User: The target is a bacterial blue (type 1) copper domain-containing protein.

Target sequence: MNSRSRRNLFAAVAGLALLTVGCGGAPNAATITLTDFKITSGLAQVRAGQPVTLTIVNGGRVDHNLKLDPVATDAALPETLKPGERTTVTLSFKASGTFGYACTLPGHAPAGMTGTVTVVS

Starting minibinder: MRERLKKMSPEEVFRFFKELVERNRSRLSPRGRRKFDAFLEHMSPEEIAQLAVVIYDVVLEELQ

Computed backbone of the complex, before any changes:
């Protein structure tokens, strides 16, 4: 049994878990794209307390929004993004859990404009 | 048809989409069916009429 081979495997794994951010800037960034009538999110998992920079883009042909569960974060987002509009916010999540987000315009969430983010400790 | 949708009353647009979805139900996936049923259930005729062209294009995209 070769201990040298196991050390190499651990180095590769370390690169996967910790390398999304550098010091001195926003440590994590993700884009959430709103289309007619979908939400595509690059934000699947985040660490509680760690700042994330979100770019939210309306790539659709009608108005959309994104509302995050207020229990999870205090971030203020525009009530509506018109087609082609975008907003960028830096926020953090208060505690671990799985939290929902949705477009709250009438009919959009039931039509499929929902999703979740997993917040880990 | 898109020009015709713009000239319909909200009630006519609502009925048009209801009939379109019912006529084509077998050509929609379960997800597509839920999407269009959700529009009819959760949006007023006025709200549907305001978005009619976009909703129509989304229906056409979902038909197989």
């Amino acid at each position: 049994m070769n201990s040298r081979s196991r050390r190499n495997l651990f180095a590769a794994v370390a690169g996967l878990a910790l390398l999304t951010v550098g010091c001195g800037g926003a440590p994590n960034a993700a884009t959430i794209t709103l289309t007619d009538f979908k939400i595509t999110s690059g934000l699947a998992q985040v660490r509680a307390g760690q700042p994330v920079t979100l770019t939210i883009v309306n790539g659709g042909r009608v108005d959309h929004n994104l509302k995050l569960d207020p229990v999870a974060t205090d971030a203020a987002l525009p009530e509506t993004l018109k087609p082609g509009e975008r907003t960028t916010v830096t926020l953090s999540f208060k505690a671990s859990g799985t939290f929902g987000y949705a477009c709250t315009l009438p009919g959009h969430a039931p039509a499929g404009m929902t999703g979740t983010v997993t917040v880990v400790s | 048809m898109r020009e015709r949708l713009k000239k319909m009353s909200p009630e006519e647009v609502f009925r048009f989409f209801k009939e379109l979805v019912e006529r084509n139900r077998s050509r929609l996936s379960p997800r597509g069916r839920r999407k269009f049923d959700a529009f009819l259930e959760h949006m007023s005729p006025e709200e549907i009429a305001q978005l009619a062209v976009v909703i129509y294009d989304v229906v056409l995209e979902e038909l197989q």

All structures here are computed, and every verdict on binding comes from a prediction about the modelled interface, not from a measurement.

What happens in the first step, A38L in the binder's third helix?

Expert: Predicted affinity is much lower. The binder's Ala38 rests against the target's helical residues Pro110 and Ala111, and with leucine the complex cannot be modelled reliably. The likely reason is that the larger side chain has no room there. The starting design remains the running best.

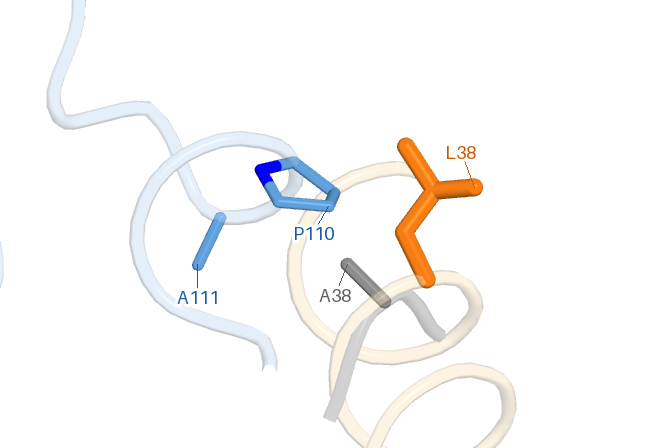
A38L is overlaid on the earlier design's pose near Pro110 and Ala111, with the old side chain gray, the new one orange and target residues blue. In every panel, a dashed line is a polar contact in that particular model; the description keeps to bonds found in a majority of the models.

User: What about K35M, in the same helix?

Expert: This gives a much higher predicted affinity. The binder's Lys35 touches the target's Ala111, while methionine reaches both Ala111 and Phe37. A flexible, uncharged side chain probably suits these nonpolar neighbours better than one ending in a charge. The running best now carries K35M.

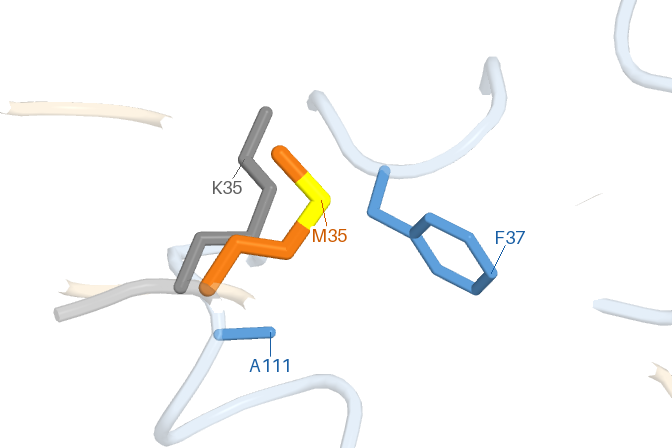
K35M is shown with the target's Phe37 and Ala111.

User: And E47Q, in the fourth helix?

Expert: Predicted affinity is essentially unchanged. Glutamate and glutamine both lie against the target's loop residue Pro106, which suggests that this contact does not need a negative charge. Glu47 stays.

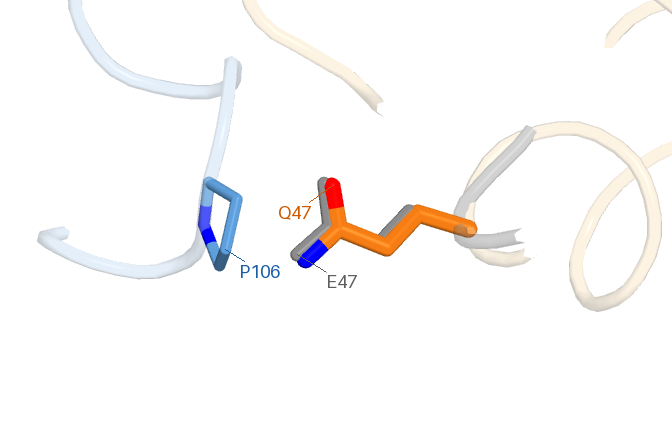
E47Q appears beside the target's Pro106.

User: How do A38G and L51F do together?

Expert: The pair has a much lower predicted affinity and is dropped. Glycine at binder position 38 loses the target's Ala111 and only grazes Pro110, while Phe51, in the fourth helix, meets the target's Val62 as leucine does. Removing alanine's methyl group may leave a gap and loosen the helix, but the bulkier Phe51 could also be responsible.

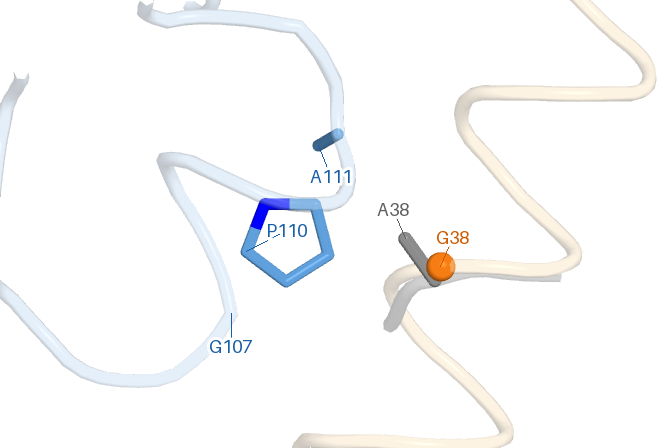
A38G is drawn with the target's Gly107, Pro110 and Ala111.

User: What does A38L do now that Met35 is present?

Expert: Again predicted affinity is far lower. Alanine's fit against the target's Pro110 and Ala111 gives way to a complex with no dependable placement. Seeing this in two backgrounds supports the idea that the space is too tight for leucine, and Ala38 stays.

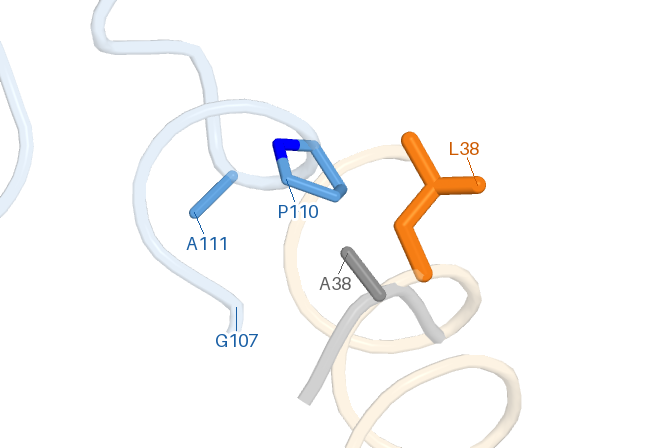
A38L is seen near the target's Gly107, Pro110 and Ala111.

User: What comes of L51D alone?

Expert: Predicted affinity is higher. The binder's residue 51 contacts the target's Val62 before and after, so the contacts do not explain the gain. Aspartate is not an obvious partner for valine, though its shorter side chain might fit more easily. L51D joins K35M in the running best.

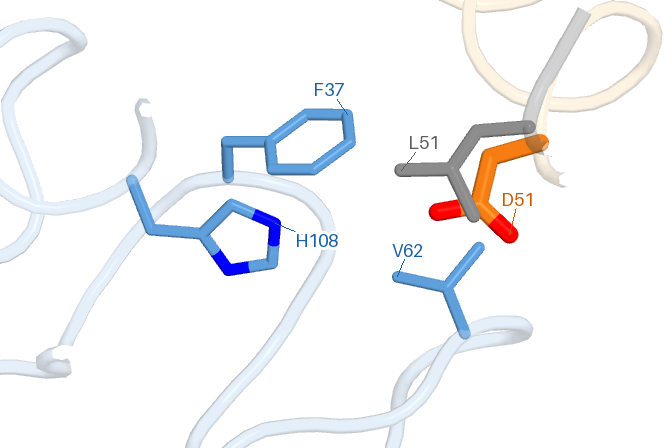
L51D is shown among the target's Phe37, Val62 and His108.

User: How about R31E with F39L, both in the third helix?

Expert: Together they leave predicted affinity about level. The binder's Arg31 donates a hydrogen bond to the backbone of the target's Phe37, which glutamate cannot replace. Leu39 keeps phenylalanine's contacts with the target's Phe37 and Ala111, and the binder's Glu61 gains a salt bridge to the target's Arg61. Leucine seems an acceptable nonpolar substitute, although gains and losses may be cancelling. Neither replacement is kept.

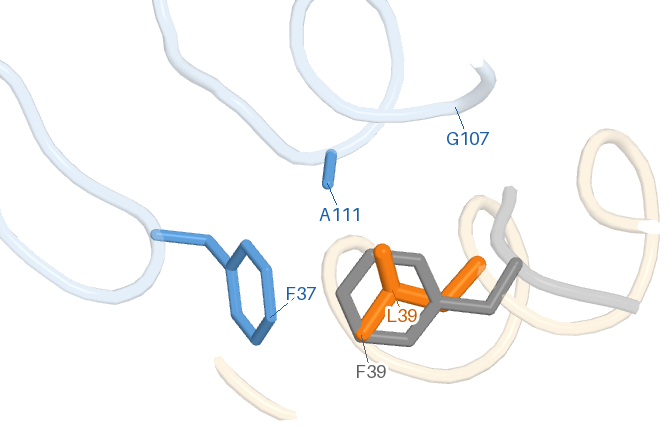
F39L is pictured with the target's Phe37, Gly107 and Ala111.

User: Does S26P, in the second helix, make a difference?

Expert: There is no real change in predicted affinity. Neither serine nor proline makes lasting contact with the target. Proline can disrupt a helix, but any such effect does not show in the outcome. The binder keeps Ser26.

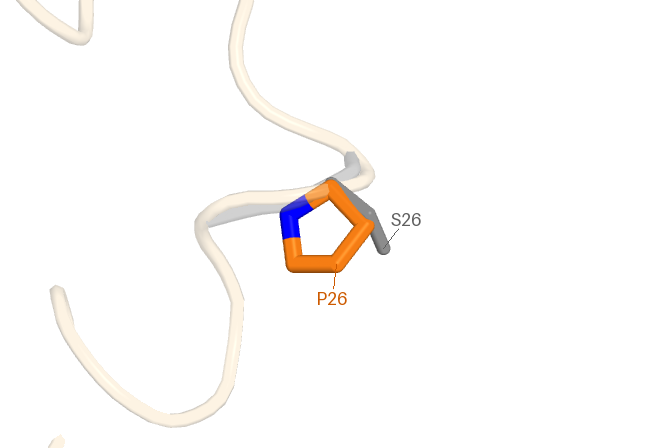
S26P is shown with the old binder overlaid on the new pose and no target residue close enough to draw.

User: What is the result of F39Y?

Expert: Predicted affinity is much lower, so Phe39 stays. Tyrosine still meets the target's Phe37 and Ala111, and the binder's Met43 even gains contact with the target's Gly107. The contacts alone do not account for the drop. One possibility is that the added hydroxyl is crowded, or buried without a hydrogen-bond partner.

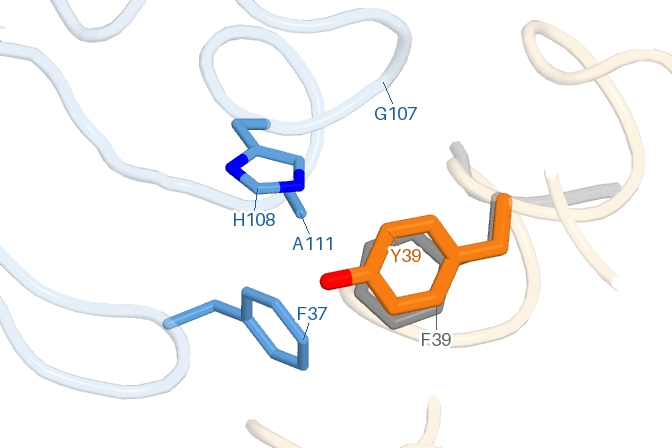
F39Y is drawn alongside the target's Phe37, Gly107, His108 and Ala111.

User: And F39H?

Expert: Histidine also makes predicted affinity far lower and is not kept. It touches the target's Phe37 but loses Ala111, and the binder's Arg31 loses its hydrogen bond to the Phe37 backbone. With leucine apparently tolerated and both polar rings faring poorly, position 39 seems to need nonpolar character more than aromaticity.

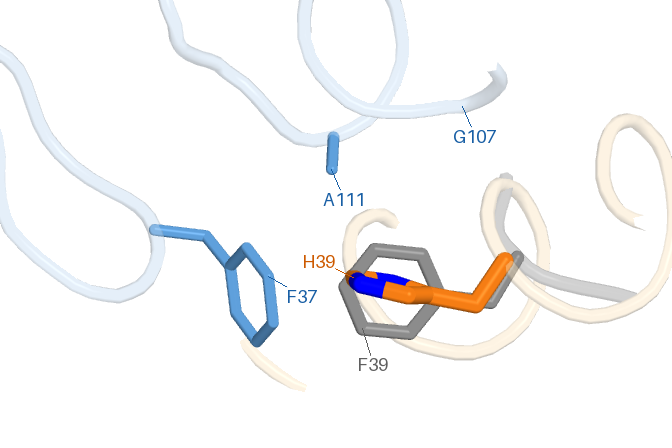
F39H appears with the target's Phe37, Gly107 and Ala111.

User: What happens with M43W and E47V?

Expert: The combination comes out much lower in predicted affinity. Met43, in a binder loop, only brushes the target's Pro106 and Gly107. Tryptophan lies against both, reaches the target's Phe37 and His108, and hydrogen-bonds to the Pro106 backbone. Meanwhile, the binder's Val47 loses glutamate's contact with Pro106, and its Ile55 comes away from Phe37.

The large ring may gain its contacts at the expense of the fourth helix's fit, but its effect cannot be separated from that of E47V. Both are discarded.

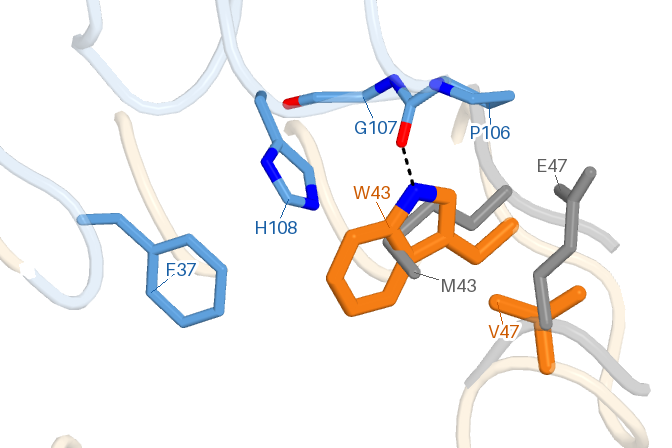
M43W and E47V are shown with the target's Phe37, Pro106, Gly107 and His108.

User: How does E47V fare with V54D?

Expert: Here too, predicted affinity is far lower. Val47 again fails to reach the target's Pro106. The binder's Val54, in the fourth helix, touches the target's Asp36, Arg61 and Val62, while aspartate keeps only the latter two. The binder also loses the Arg31 hydrogen bond, the Met35 contact with target Ala111 and the Ile55 contact with target Phe37, though its Glu61 gains a salt bridge to the target's Arg61.

Repulsion between the new aspartate and the target's Asp36 could be shifting the binder, but either replacement may contribute. Neither is carried forward.

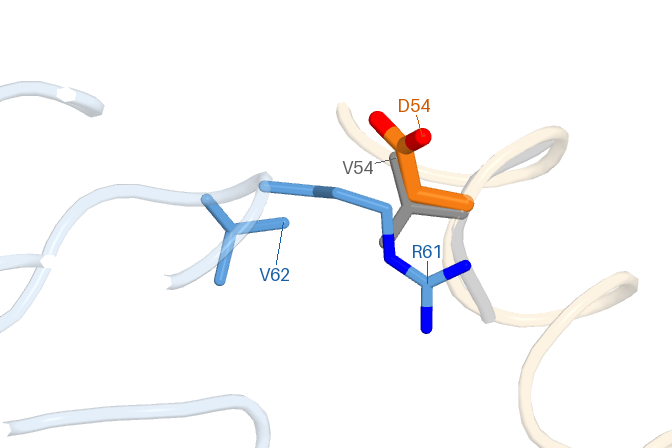
V54D is seen near the target's Arg61 and Val62, with the old binder overlaid on the new pose.

User: What about E22R, in the second helix?

Expert: Predicted affinity holds steady. Binder position 22 has no persistent contact with the target as either residue, which probably explains why reversing its charge matters so little. Glu22 remains.

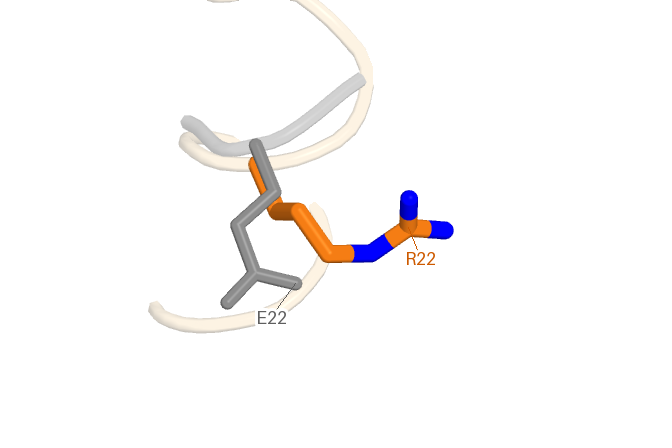
E22R is pictured with no target residue near enough to include.

User: What do I48L and V59F do, both in the fourth helix?

Expert: They yield a higher predicted affinity. Neither position engages the target consistently before or after, so direct contacts offer no explanation. The new side chains may improve the binder's own packing and steady this helix, but that is an inference, and neither can be credited alone. Both enter the running best, alongside K35M and L51D.

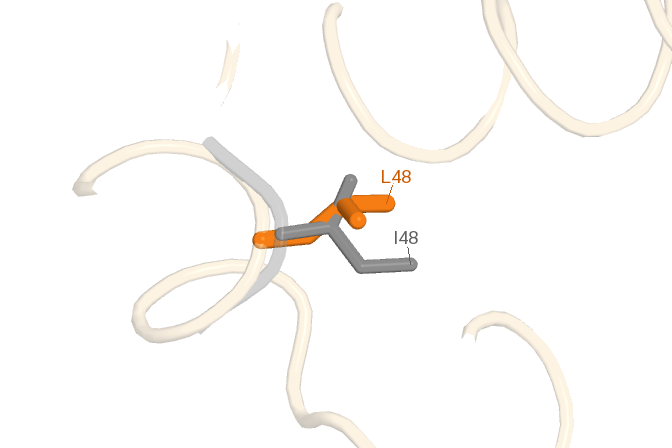
I48L is shown without target residues, as none lies close enough.

User: And F39Y combined with I55Y?

Expert: Predicted affinity is much lower with this pair, which is set aside. Tyr39 retains the target's Phe37 and Ala111, and Tyr55, in the fourth helix, touches Phe37 as isoleucine does. However, the binder loses the Arg31 hydrogen bond, the salt bridge from its Asp57 to target Arg61, and the contact between its Val58 and target Asp36.

Two larger side chains around Phe37 may push the surfaces apart. Since F39Y is already very costly alone, this says little about I55Y itself.

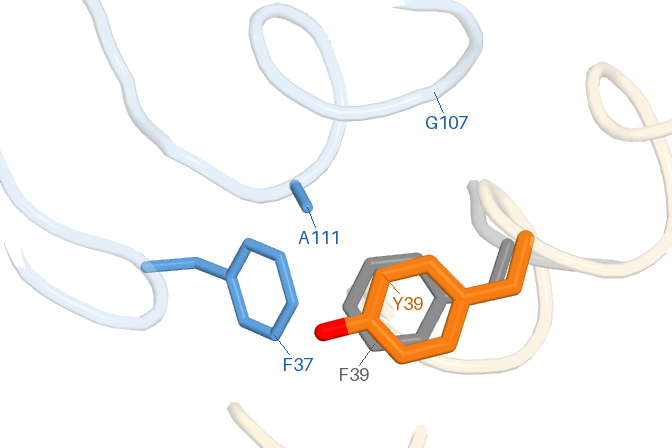
F39Y is displayed beside the target's Phe37, Gly107 and Ala111.

User: What does R31Q do by itself?

Expert: It leaves predicted affinity about where it is. Glutamine gives up arginine's hydrogen bond to the backbone of the target's Phe37 and makes only glancing contact with the target's Lys38. That bond therefore appears dispensable, in keeping with the step containing R31E. The running best retains Arg31.

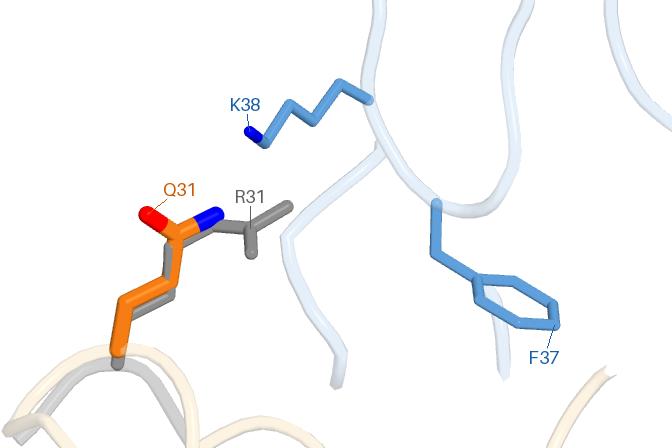
R31Q is drawn with the target's Phe37 and Lys38.

User: How do M43S and V54S turn out?

Expert: Far lower predicted affinity results, and both are dropped. The binder's Ser43 skims the target's Pro106 and Gly107 much as methionine does, and its Phe39 gains contact with Gly107. Ser54 hydrogen-bonds to the target's Asp36 but gives up valine's packing against Asp36, Arg61 and Val62. That bond may be a poor trade for the lost nonpolar surface, although removing Met43 could also matter.

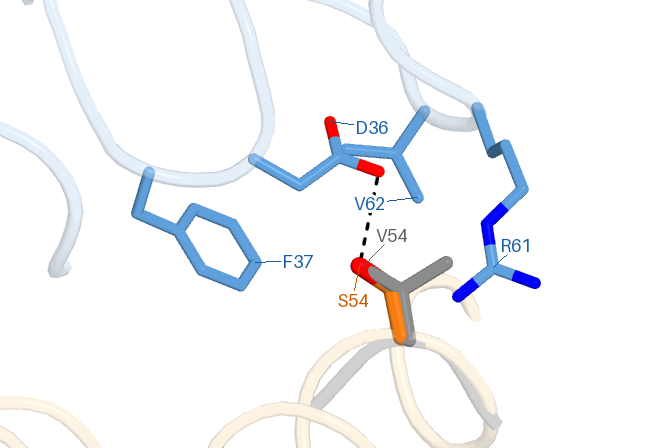
V54S is shown with the target's Asp36, Phe37, Arg61 and Val62, with the old binder overlaid on the new pose.

User: What about D51V?

Expert: Predicted affinity is roughly the same, so Asp51 stays. Valine keeps the contact with the target's Val62, while the binder's Val58 loses touch with the target's Asp36 and Phe37. Since valine does about as well as aspartate, the earlier gain over leucine may reflect a smaller side chain rather than a charge.

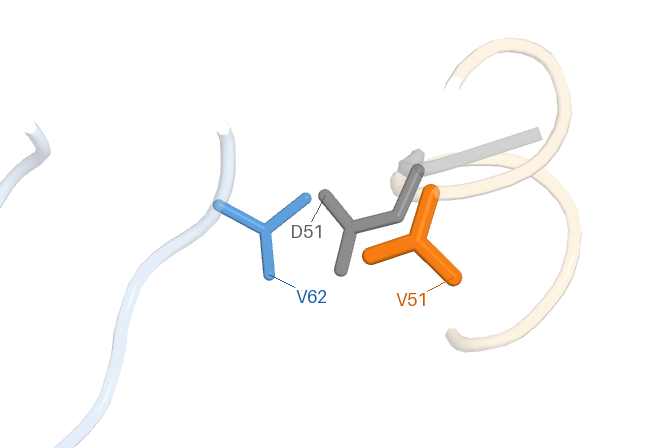
D51V appears next to the target's Val62.

User: Which design is best overall, and what does this target want from a binder?

Expert: The best design carries K35M, I48L, L51D and V59F. Its predicted affinity is much higher than the starting design's, and its interface is modelled with confidence.

Its sequence is: MRERLKKMSPEEVFRFFKELVERNRSRLSPRGRRMFDAFLEHMSPEELAQDAVVIYDVFLEELQ

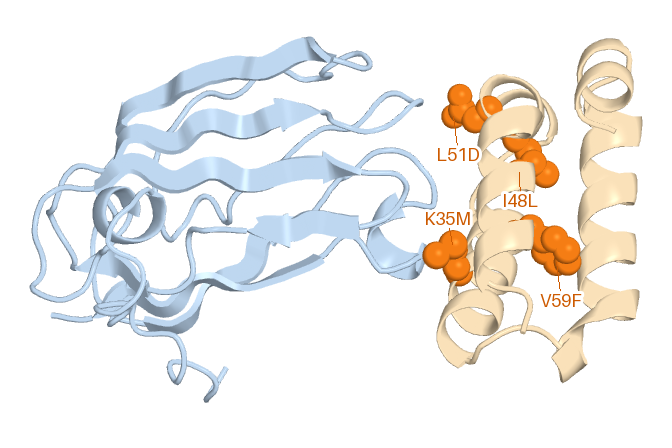
The whole final complex is shown with the target pale blue, the binder pale orange and the side chains that differ from the start as orange spheres.

The predictions favor a largely nonpolar fit to the target's Phe37, Pro110 and Ala111. On the binder's third helix, that means methionine rather than lysine at 35, a small alanine at 38, and phenylalanine or possibly leucine at 39. His42 also rests on Pro110, though it is never varied.

On the fourth helix, they favor glutamate or glutamine at 47 to reach the target's Pro106, a compact aspartate or valine at 51 beside the target's Val62, and valine at 54 against the target's Asp36, Arg61 and Val62. The binder's Ile55 and Val58 help cover Phe37, and its Asp57 pairs with Arg61, though none is tested alone. Leu48 and Phe59 help as a pair, apparently indirectly, while the Arg31 hydrogen bond seems optional.

The predictions argue most clearly against leucine at binder position 38 and polar rings at 39. Glycine at 38, phenylalanine at 51, tryptophan or serine at 43, valine at 47, and aspartate or serine at 54 also call for caution, although each fares poorly only as part of a pair and is never tried alone.